Designing a minibinder against a ferric uptake regulator

How can a small protein grip a surface where nonpolar side chains lie among charged ones? It must cover the former without stranding the latter away from water or a partner. The target here is a ferric uptake regulator family protein from Eubacteriales.

Target sequence: MNNGKQYNTKQREMIFRCISSQGGEYVTIKQIAEYLEGRNLKVGLTTIYRTIDKLIAEGKIASVSIDGIKGKCYRFIANSHDKESFPLKCEECGRLVQIKCPELGHLYDHLREEHKVQVDSEKIMFYGICDKCK

Starting binder, 70 residues: NLIELYRYVYRYLAIQRILRRNKGLSRRIRRRLEKIVKDTEIDIFEAARENDLDVEIYEEGDDVYVYIKN

Modelled complex:
């Protein structure tokens, strides 16, 4: 019983590393489980989901449903003020492209001031055609 | 929906029974069934979470139990 906190910390670190090492990409539960298994870590799905819930509550990762992908996906939330960046999923090549667009900051300000809403920019996903496929 | 959840649970338990109670399985067949069990386990958790339910899976000897909780 006394080893629960030590194992949870190591398991949490490895799960977080799996998600954060993807360079802004999204990962599935299957990918997380496979990542841990490839490192000979026996971590059950209950622990993985519980850890993910804690990481979401702490604002370190976000969950999203992506069209064409079964289940929830997860991405790392950088501690960043980069409100001018968003991901685009290319429907031709499948790449996740990070786009920097200064107009996004102006849009968030407008939405806050005129419509009284605050957008969670870390959870935005655009779908379209990347520059290499158009 | 709850129907898909319990279909996944049924499939999971049926395959687990084969794996745990059939010592004569070839290594190739055992690996294939183990892969299906892993994929089905994820399907259980995903379906349960879509219905705001929790899942716990418990092993005791050759038996496997799936608990669905609020």
């Amino acid at each position: 019983m006394n080893n629960g906190k030590q194992y949870n910390t190591k398991q949490r670190e490895m799960i977080f590393r799996c998600i954060s090492s993807q360079g802004g990409e999204y990962v599935t539960i299957k990918q997380i489980a496979e990542y841990l298994e490839g490192r000979n870590l026996k971590v059950g799905l209950t622990t993985i989901y519980r850890t993910i819930d804690k990481l979401i509550a702490e604002g370190k990762i976000a969950s999203v449903s992506i069209d064409g992908i079964k289940g929830k996906c997860y991405r790392f939330i950088a501690n960043s003020h980069d409100k001018e960046s968003f991901p685009l999923k290319c429907e031709e090549c499948g790449r996740l492209v990070q786009i920097k667009c200064p107009e996004l900051g102006h849009l968030y300000d407008h939405l806050r001031e005129e419509h009284k809403v605050q957008v969670d920019s870390e959870k935005i996903m655009f779908y379209g055609i990347c520059d290499k496929c158009k | 929906n709850l129907i898909e959840l319990y279909r996944y649970v049924y499939r999971y338990l049926a395959i687990q029974r084969i794996l745990r109670r059939n010592k004569g399985l070839s290594r190739r067949i055992r690996r294939r069934l183990e892969k299906i069990v892993k994929d089905t386990e994820i399907d259980i958790f995903e379906a349960a979470r879509e219905n705001d339910l929790d899942v716990e899976i418990y092993e005791e000897g050759d038996d496997v139990y799936v608990y669905i909780k609020n």

All structures and outcomes here are model predictions, not experimental results. Each step edits the binder and is compared with the reference, the best design so far. Residues belong to the binder unless marked as the target's.

1. Problem: Judge the Lys35Arg, Phe45Leu variant: does predicted binding drop? Solution: Yes, sharply, and no reliable pose emerges. Both positions lie in helix 2, where Phe45 rests against target Leu45, Thr46 and Tyr49, and Lys35 sits near the like-charged target Lys30. Arginine keeps that charge while leucine removes the ring, but their effects cannot be separated.

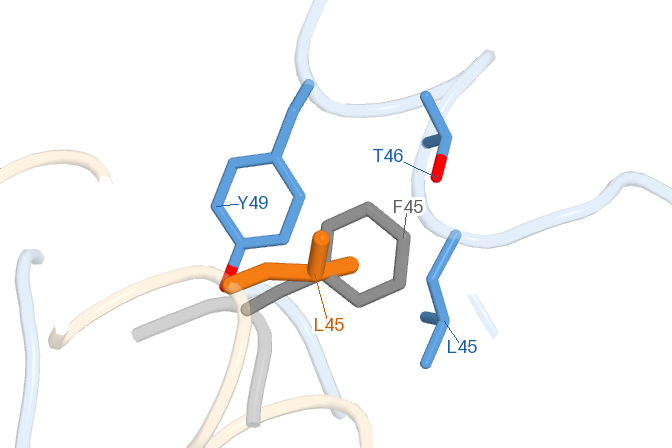
Phe45Leu beside target Leu45, Thr46 and Tyr49, with the old side chain gray, the new one orange and target residues blue. These views use one predicted model apiece and draw its polar contacts as dashes; the text goes by what most predictions agree on, which may be fewer bonds.

2. Problem: Would the binder be expected to bind better or worse after Lys35Phe and Phe45Val? Solution: Worse. Phe35 only grazes target Lys30. Val45 still meets target Leu45 and Tyr49 but misses Thr46, and Glu46 loses its hydrogen bond to the backbone of target Lys72. Valine may cover too little of this patch.

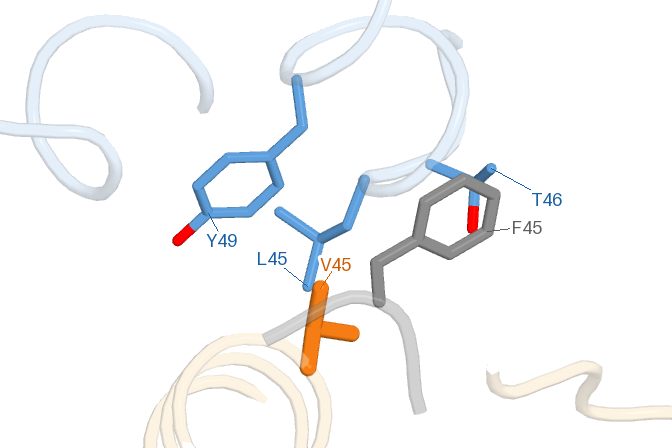
Phe45Val with target Leu45, Thr46 and Tyr49.

3. Problem: Tell me whether Lys35Arg, Val37Ala and Glu41Asp, all in helix 2, affect predicted binding. Solution: They seem to: it weakens. Arg35 has no lasting target contact, nor does position 37 before or after. The shorter Asp41 still lies against target Leu45, so the contacts leave the loss unexplained.

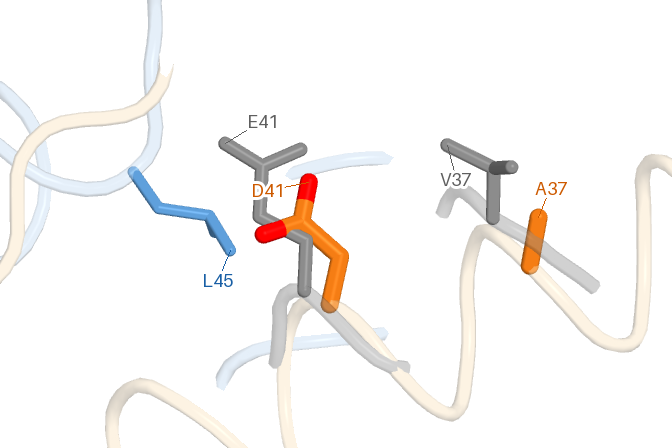
Glu41Asp and Val37Ala with target Leu45.

4. Problem: Does the Asp39Glu, Glu41Trp, Arg49Met variant still hold on as well in the model? Solution: No, far less well, with no dependable pose. In the reference's helix 2, Asp39 forms a salt bridge with target Lys30, while Arg49 lies against target Tyr49 and pairs with target Asp53. Methionine cannot supply that charge, though the bulky tryptophan or longer acid could also matter.

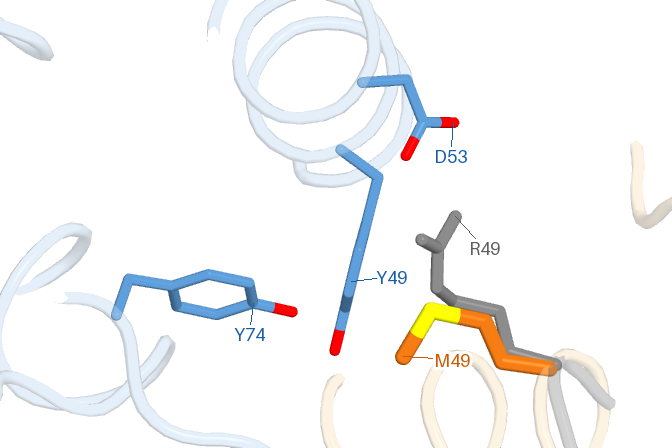
Arg49Met, laid onto the reference pose, with target Tyr49, Asp53 and Tyr74.

5. Problem: Would Lys35Ile, Glu46Gln and Arg49Leu make a stronger or weaker predicted binder? Solution: Much weaker, and the model cannot place it confidently. The reference's Glu46, in helix 2, hydrogen-bonds to target Tyr49 and the backbone of target Lys72. Neutralizing it along with Arg49 plausibly undermines the polar contacts around that tyrosine.

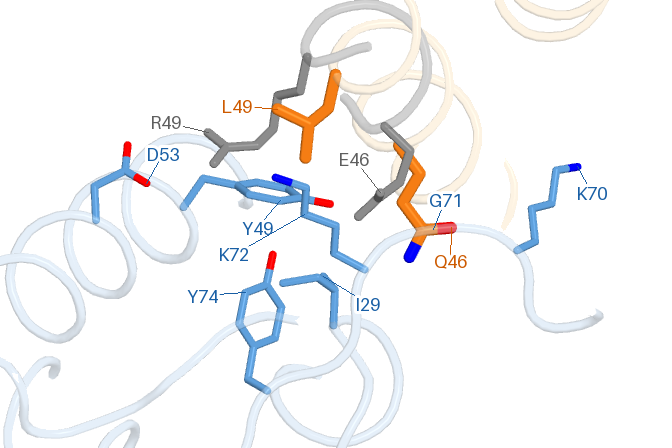
Glu46Gln and Arg49Leu amid target residues including Tyr49, Asp53 and Lys72.

6. Problem: Judge the Gln16Met, Lys38Leu variant: does predicted binding drop? Solution: No, it climbs, and this becomes the reference. In helix 2, Leu38 trades lysine's salt bridge with target Glu37 for packing against target Ala33, and Lys35 no longer sits close to target Lys30. Added nonpolar contact and less repulsion may explain the gain. Position 16, in helix 1, has no steady target contact either way, but an indirect contribution is possible.

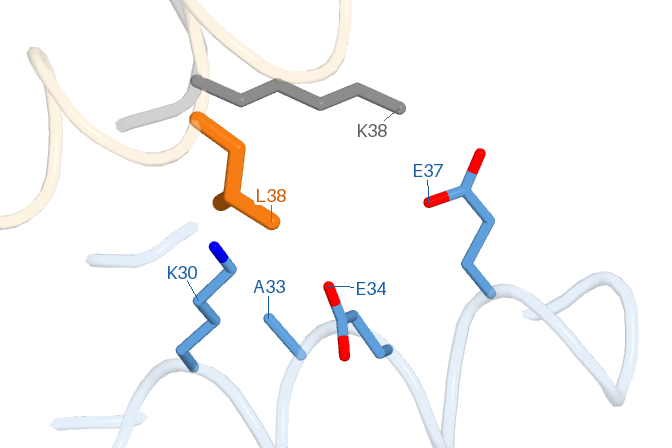
Lys38Leu with target Lys30, Ala33, Glu34 and Glu37.

7. Problem: Would the binder be expected to bind better or worse after Asp39Gly and Glu41Asn? Solution: Far worse. Asn41 preserves the packing against target Leu45, but Gly39 gives up the salt bridge to target Lys30. That loss is a likely cause, and glycine may also loosen the helix.

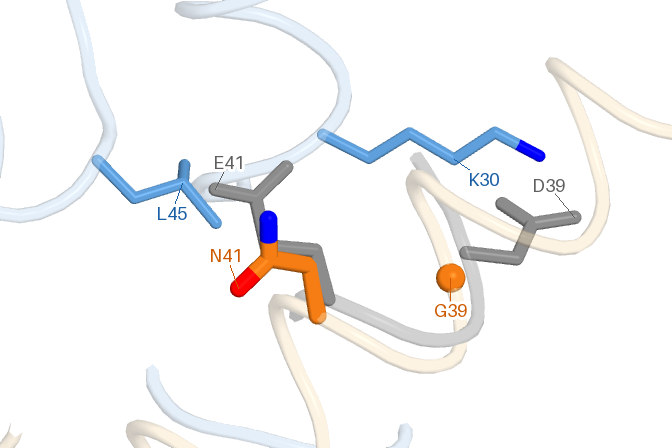
Glu41Asn and Asp39Gly with target Lys30 and Leu45.

8. Problem: Tell me whether Leu38Met and Glu46Val affect predicted binding. Solution: They seem to: it weakens greatly. Met38 still meets target Ala33. Val46 touches target Lys70 instead of Tyr49 and Gly71, and cannot make glutamate's hydrogen bond, which may be costly. Ile42 also loses target Ile29, and Lys35 again approaches target Lys30.

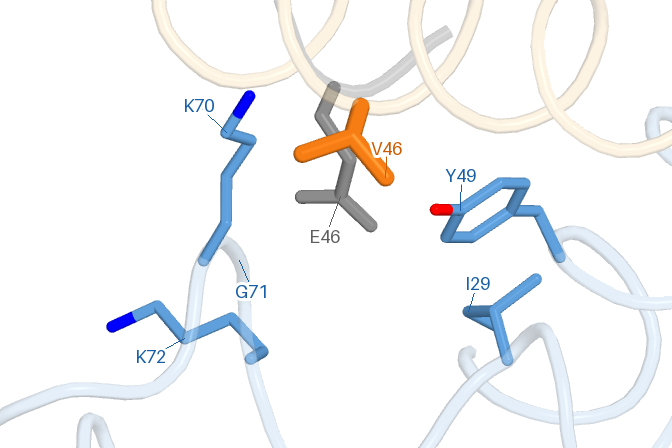
Glu46Val with target Ile29, Tyr49, Lys70, Gly71 and Lys72.

9. Problem: Does the Glu41Trp, Ile42Trp, Asp43Gln variant still hold on as well in the model? Solution: No, it does far worse and finds no convincing pose. In the reference's helix 2, Ile42 nestles against target Ile29, Lys30 and Leu45, and Asp43 pairs with target Lys70. Two tryptophans may crowd this surface, while glutamine removes a complementary charge.

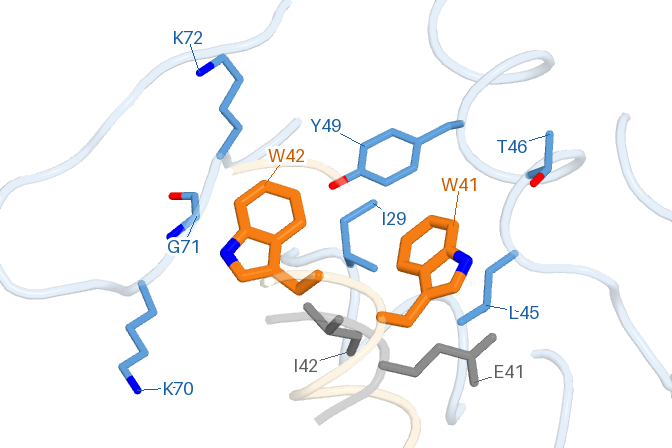
Ile42Trp and Glu41Trp amid target residues including Ile29 and Leu45.

10. Problem: Would Leu38Asp, Asp43Phe and Arg49Leu make a stronger or weaker predicted binder? Solution: Much weaker, with its placement uncertain. A charge replaces the leucine that covers target Ala33, and nonpolar groups replace the partners of target Lys70 and Asp53. Any of these mismatches could contribute.

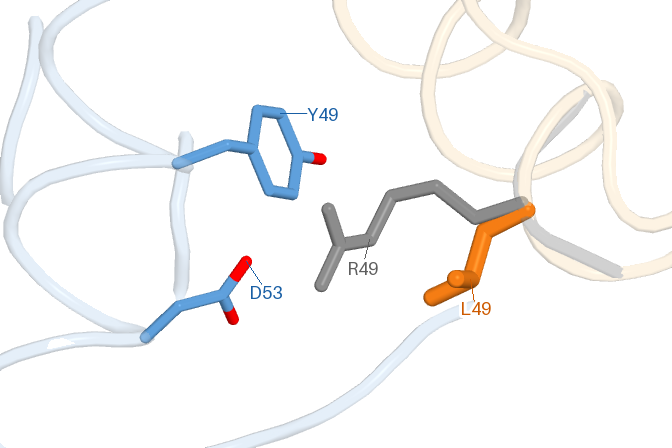
Arg49Leu, laid onto the reference pose, with target Tyr49 and Asp53.

11. Problem: Judge the Phe45Val, Glu46Asp, Arg49Lys variant: does predicted binding drop? Solution: Yes, steeply, leaving no trustworthy pose. Both charges survive, but all three residues that meet target Tyr49 shrink. This suggests that reach and shape matter alongside charge.

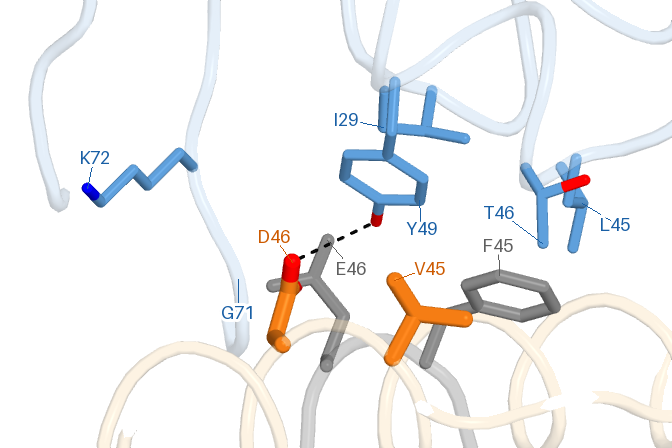
Glu46Asp and Phe45Val amid target residues including Leu45, Thr46 and Tyr49.

12. Problem: Would the binder be expected to bind better or worse after Asp39Gln and Glu41Asp? Solution: Worse. Asp41 maintains contact with target Leu45, while neutral Gln39 merely brushes target Lys30. The missing salt bridge is a plausible cause, though Glu41Asp also features in the weaker variant of step 3.

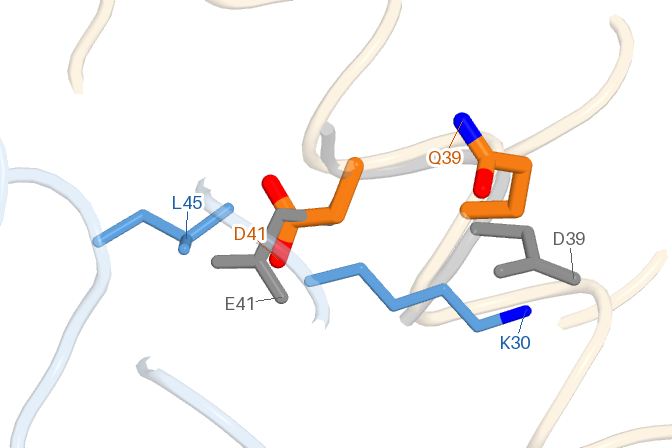
Glu41Asp and Asp39Gln with target Lys30 and Leu45.

13. Problem: Tell me whether Tyr12Phe, Glu56Thr and Ile57Val affect predicted binding. Solution: They seem to: it improves, and all three carry forward. In strand 1, Thr56 replaces a salt bridge to target Arg50 with a hydrogen bond. Where Ile57 had no steady contact, Val57 hydrogen-bonds through its backbone to target Thr46. Smaller side chains may let the strand settle closer. Position 12, in helix 1, makes no lasting contact before or after, and no edit earns the credit alone.

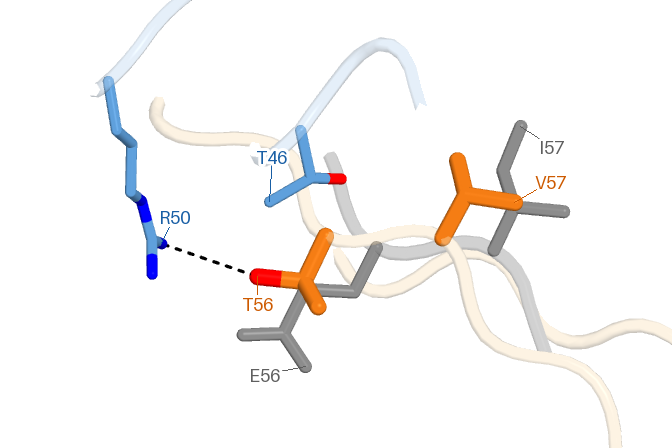
Glu56Thr and Ile57Val with target Thr46 and Arg50.

14. Problem: Does the Glu46Tyr, Arg49His variant still hold on as well in the model? Solution: No, far less well, and no clear pose results. Rings replace two flexible, charged side chains beside target Tyr49. They may fit poorly, and mostly neutral histidine is an unlikely salt-bridge partner for target Asp53.

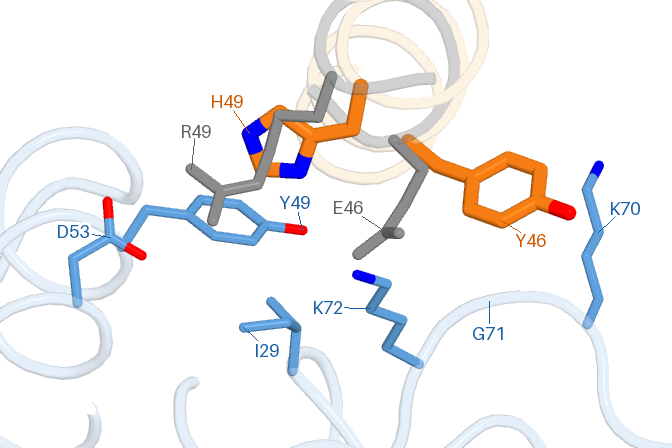
Glu46Tyr and Arg49His amid target residues including Tyr49 and Asp53.

15. Problem: Would Asp39His and Val55Ile make a stronger or weaker predicted binder? Solution: Much weaker. His39 touches target Lys30 and hydrogen-bonds to it, but the salt bridge is gone. Position 55, in strand 1, skims target Thr46 either way. A hydrogen bond seems a poor substitute for this charge pair.

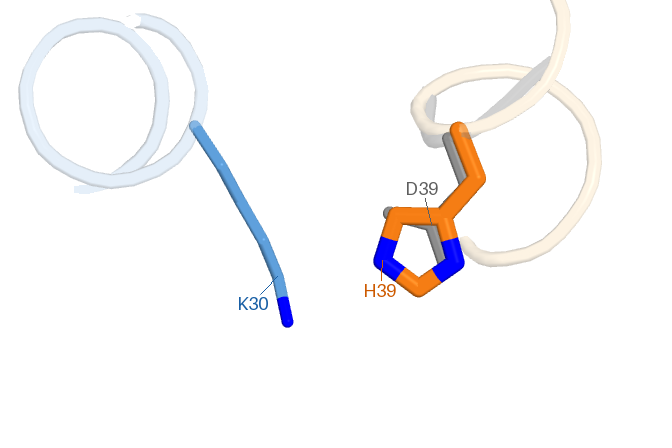
Asp39His with target Lys30.

16. Problem: Judge the Leu38Pro, Asp39Phe, Phe45Tyr variant: does predicted binding drop? Solution: Yes, heavily. Tyr45 keeps its packing and adds a hydrogen bond to target Thr46. However, Pro38 leaves target Ala33 and scarcely reaches target Leu45, Phe39 meets target Lys30 without a charge, and both strand 1 hydrogen bonds to the target vanish. Proline may distort helix 2, so tyrosine's own effect is unknown.

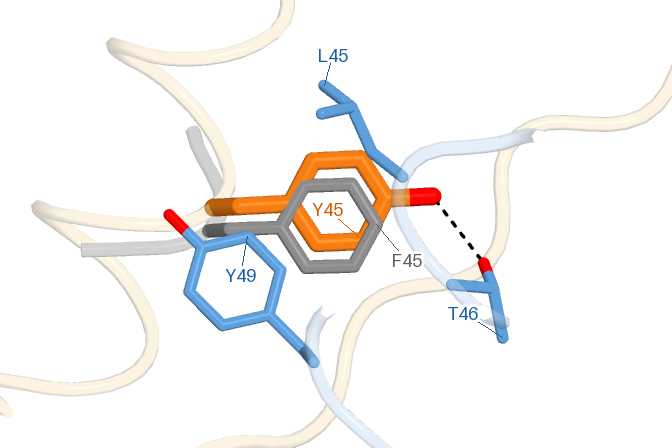
Phe45Tyr with target Leu45, Thr46 and Tyr49.

17. Problem: Would the binder be expected to bind better or worse after Glu46Gln and Val55Arg? Solution: Far worse. Gln46 loses the hydrogen bond to target Tyr49, only grazing it and the target's Lys70–Lys72 loop. Arg55, like valine, skims target Thr46, but Thr56 and Val57 lose their hydrogen bonds to the target. Either edit could be responsible.

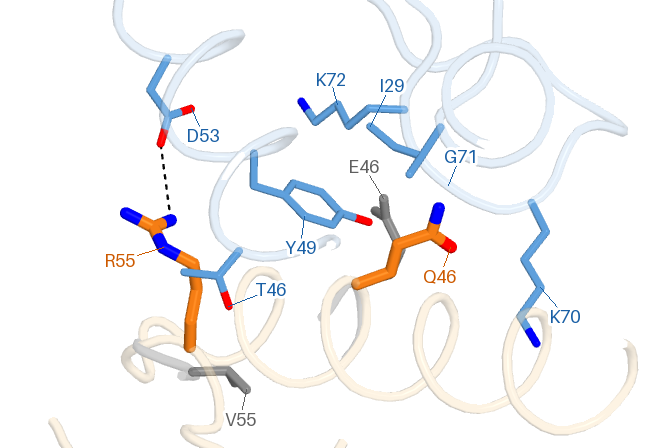
Glu46Gln and Val55Arg amid target residues including Thr46, Tyr49 and Lys70.

18. Problem: Tell me whether Arg17Ala, Lys35Glu and Lys69Ser affect predicted binding. Solution: They don't appear to, and the reference stays. Glu35 gains a salt bridge with target Lys30, while positions 17 (helix 1) and 69 (strand 2) remain without steady contacts. A second acid may add little when Asp39 already pairs with that lysine.

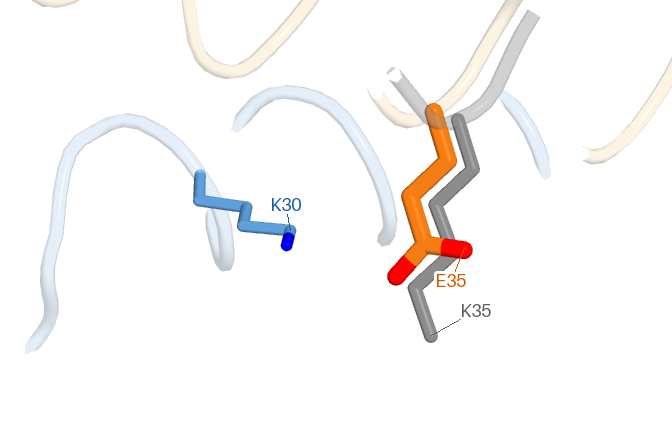
Lys35Glu with target Lys30.

The best design comes from step 13 and carries Tyr12Phe, Gln16Met, Lys38Leu, Glu56Thr and Ile57Val. It is predicted to bind far better than the start, with a confidently modelled interface.

Final binder: NLIELYRYVYRFLAIMRILRRNKGLSRRIRRRLEKIVLDTEIDIFEAARENDLDVTVYEEGDDVYVYIKN

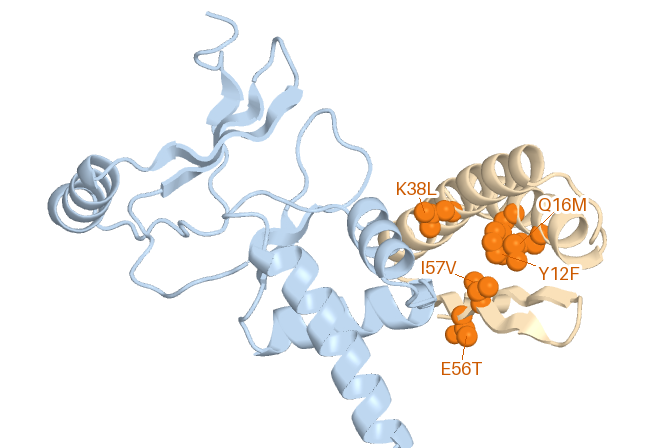
The final complex, with the target pale blue, the binder pale orange and side chains that differ from the start as orange spheres.

The predictions favor a helix with a nonpolar center: Leu38, Ile42 and aromatic Phe45 covering target Ile29, Ala33, Leu45, Thr46 and Tyr49, with Glu41 also against target Leu45. Around it, they favor acids at 39 and 43 for target Lys30 and Lys70, glutamate at 46 for target Tyr49, and arginine at 49 for target Asp53. Compact Thr56 and Val57 add hydrogen bonds to target Arg50 and Thr46. Although edits are only tested in groups, the predictions argue against removing those charges, shortening side chains at 41, 45 or 46, putting tryptophan at 41 or 42, and placing glycine or proline in the binding helix.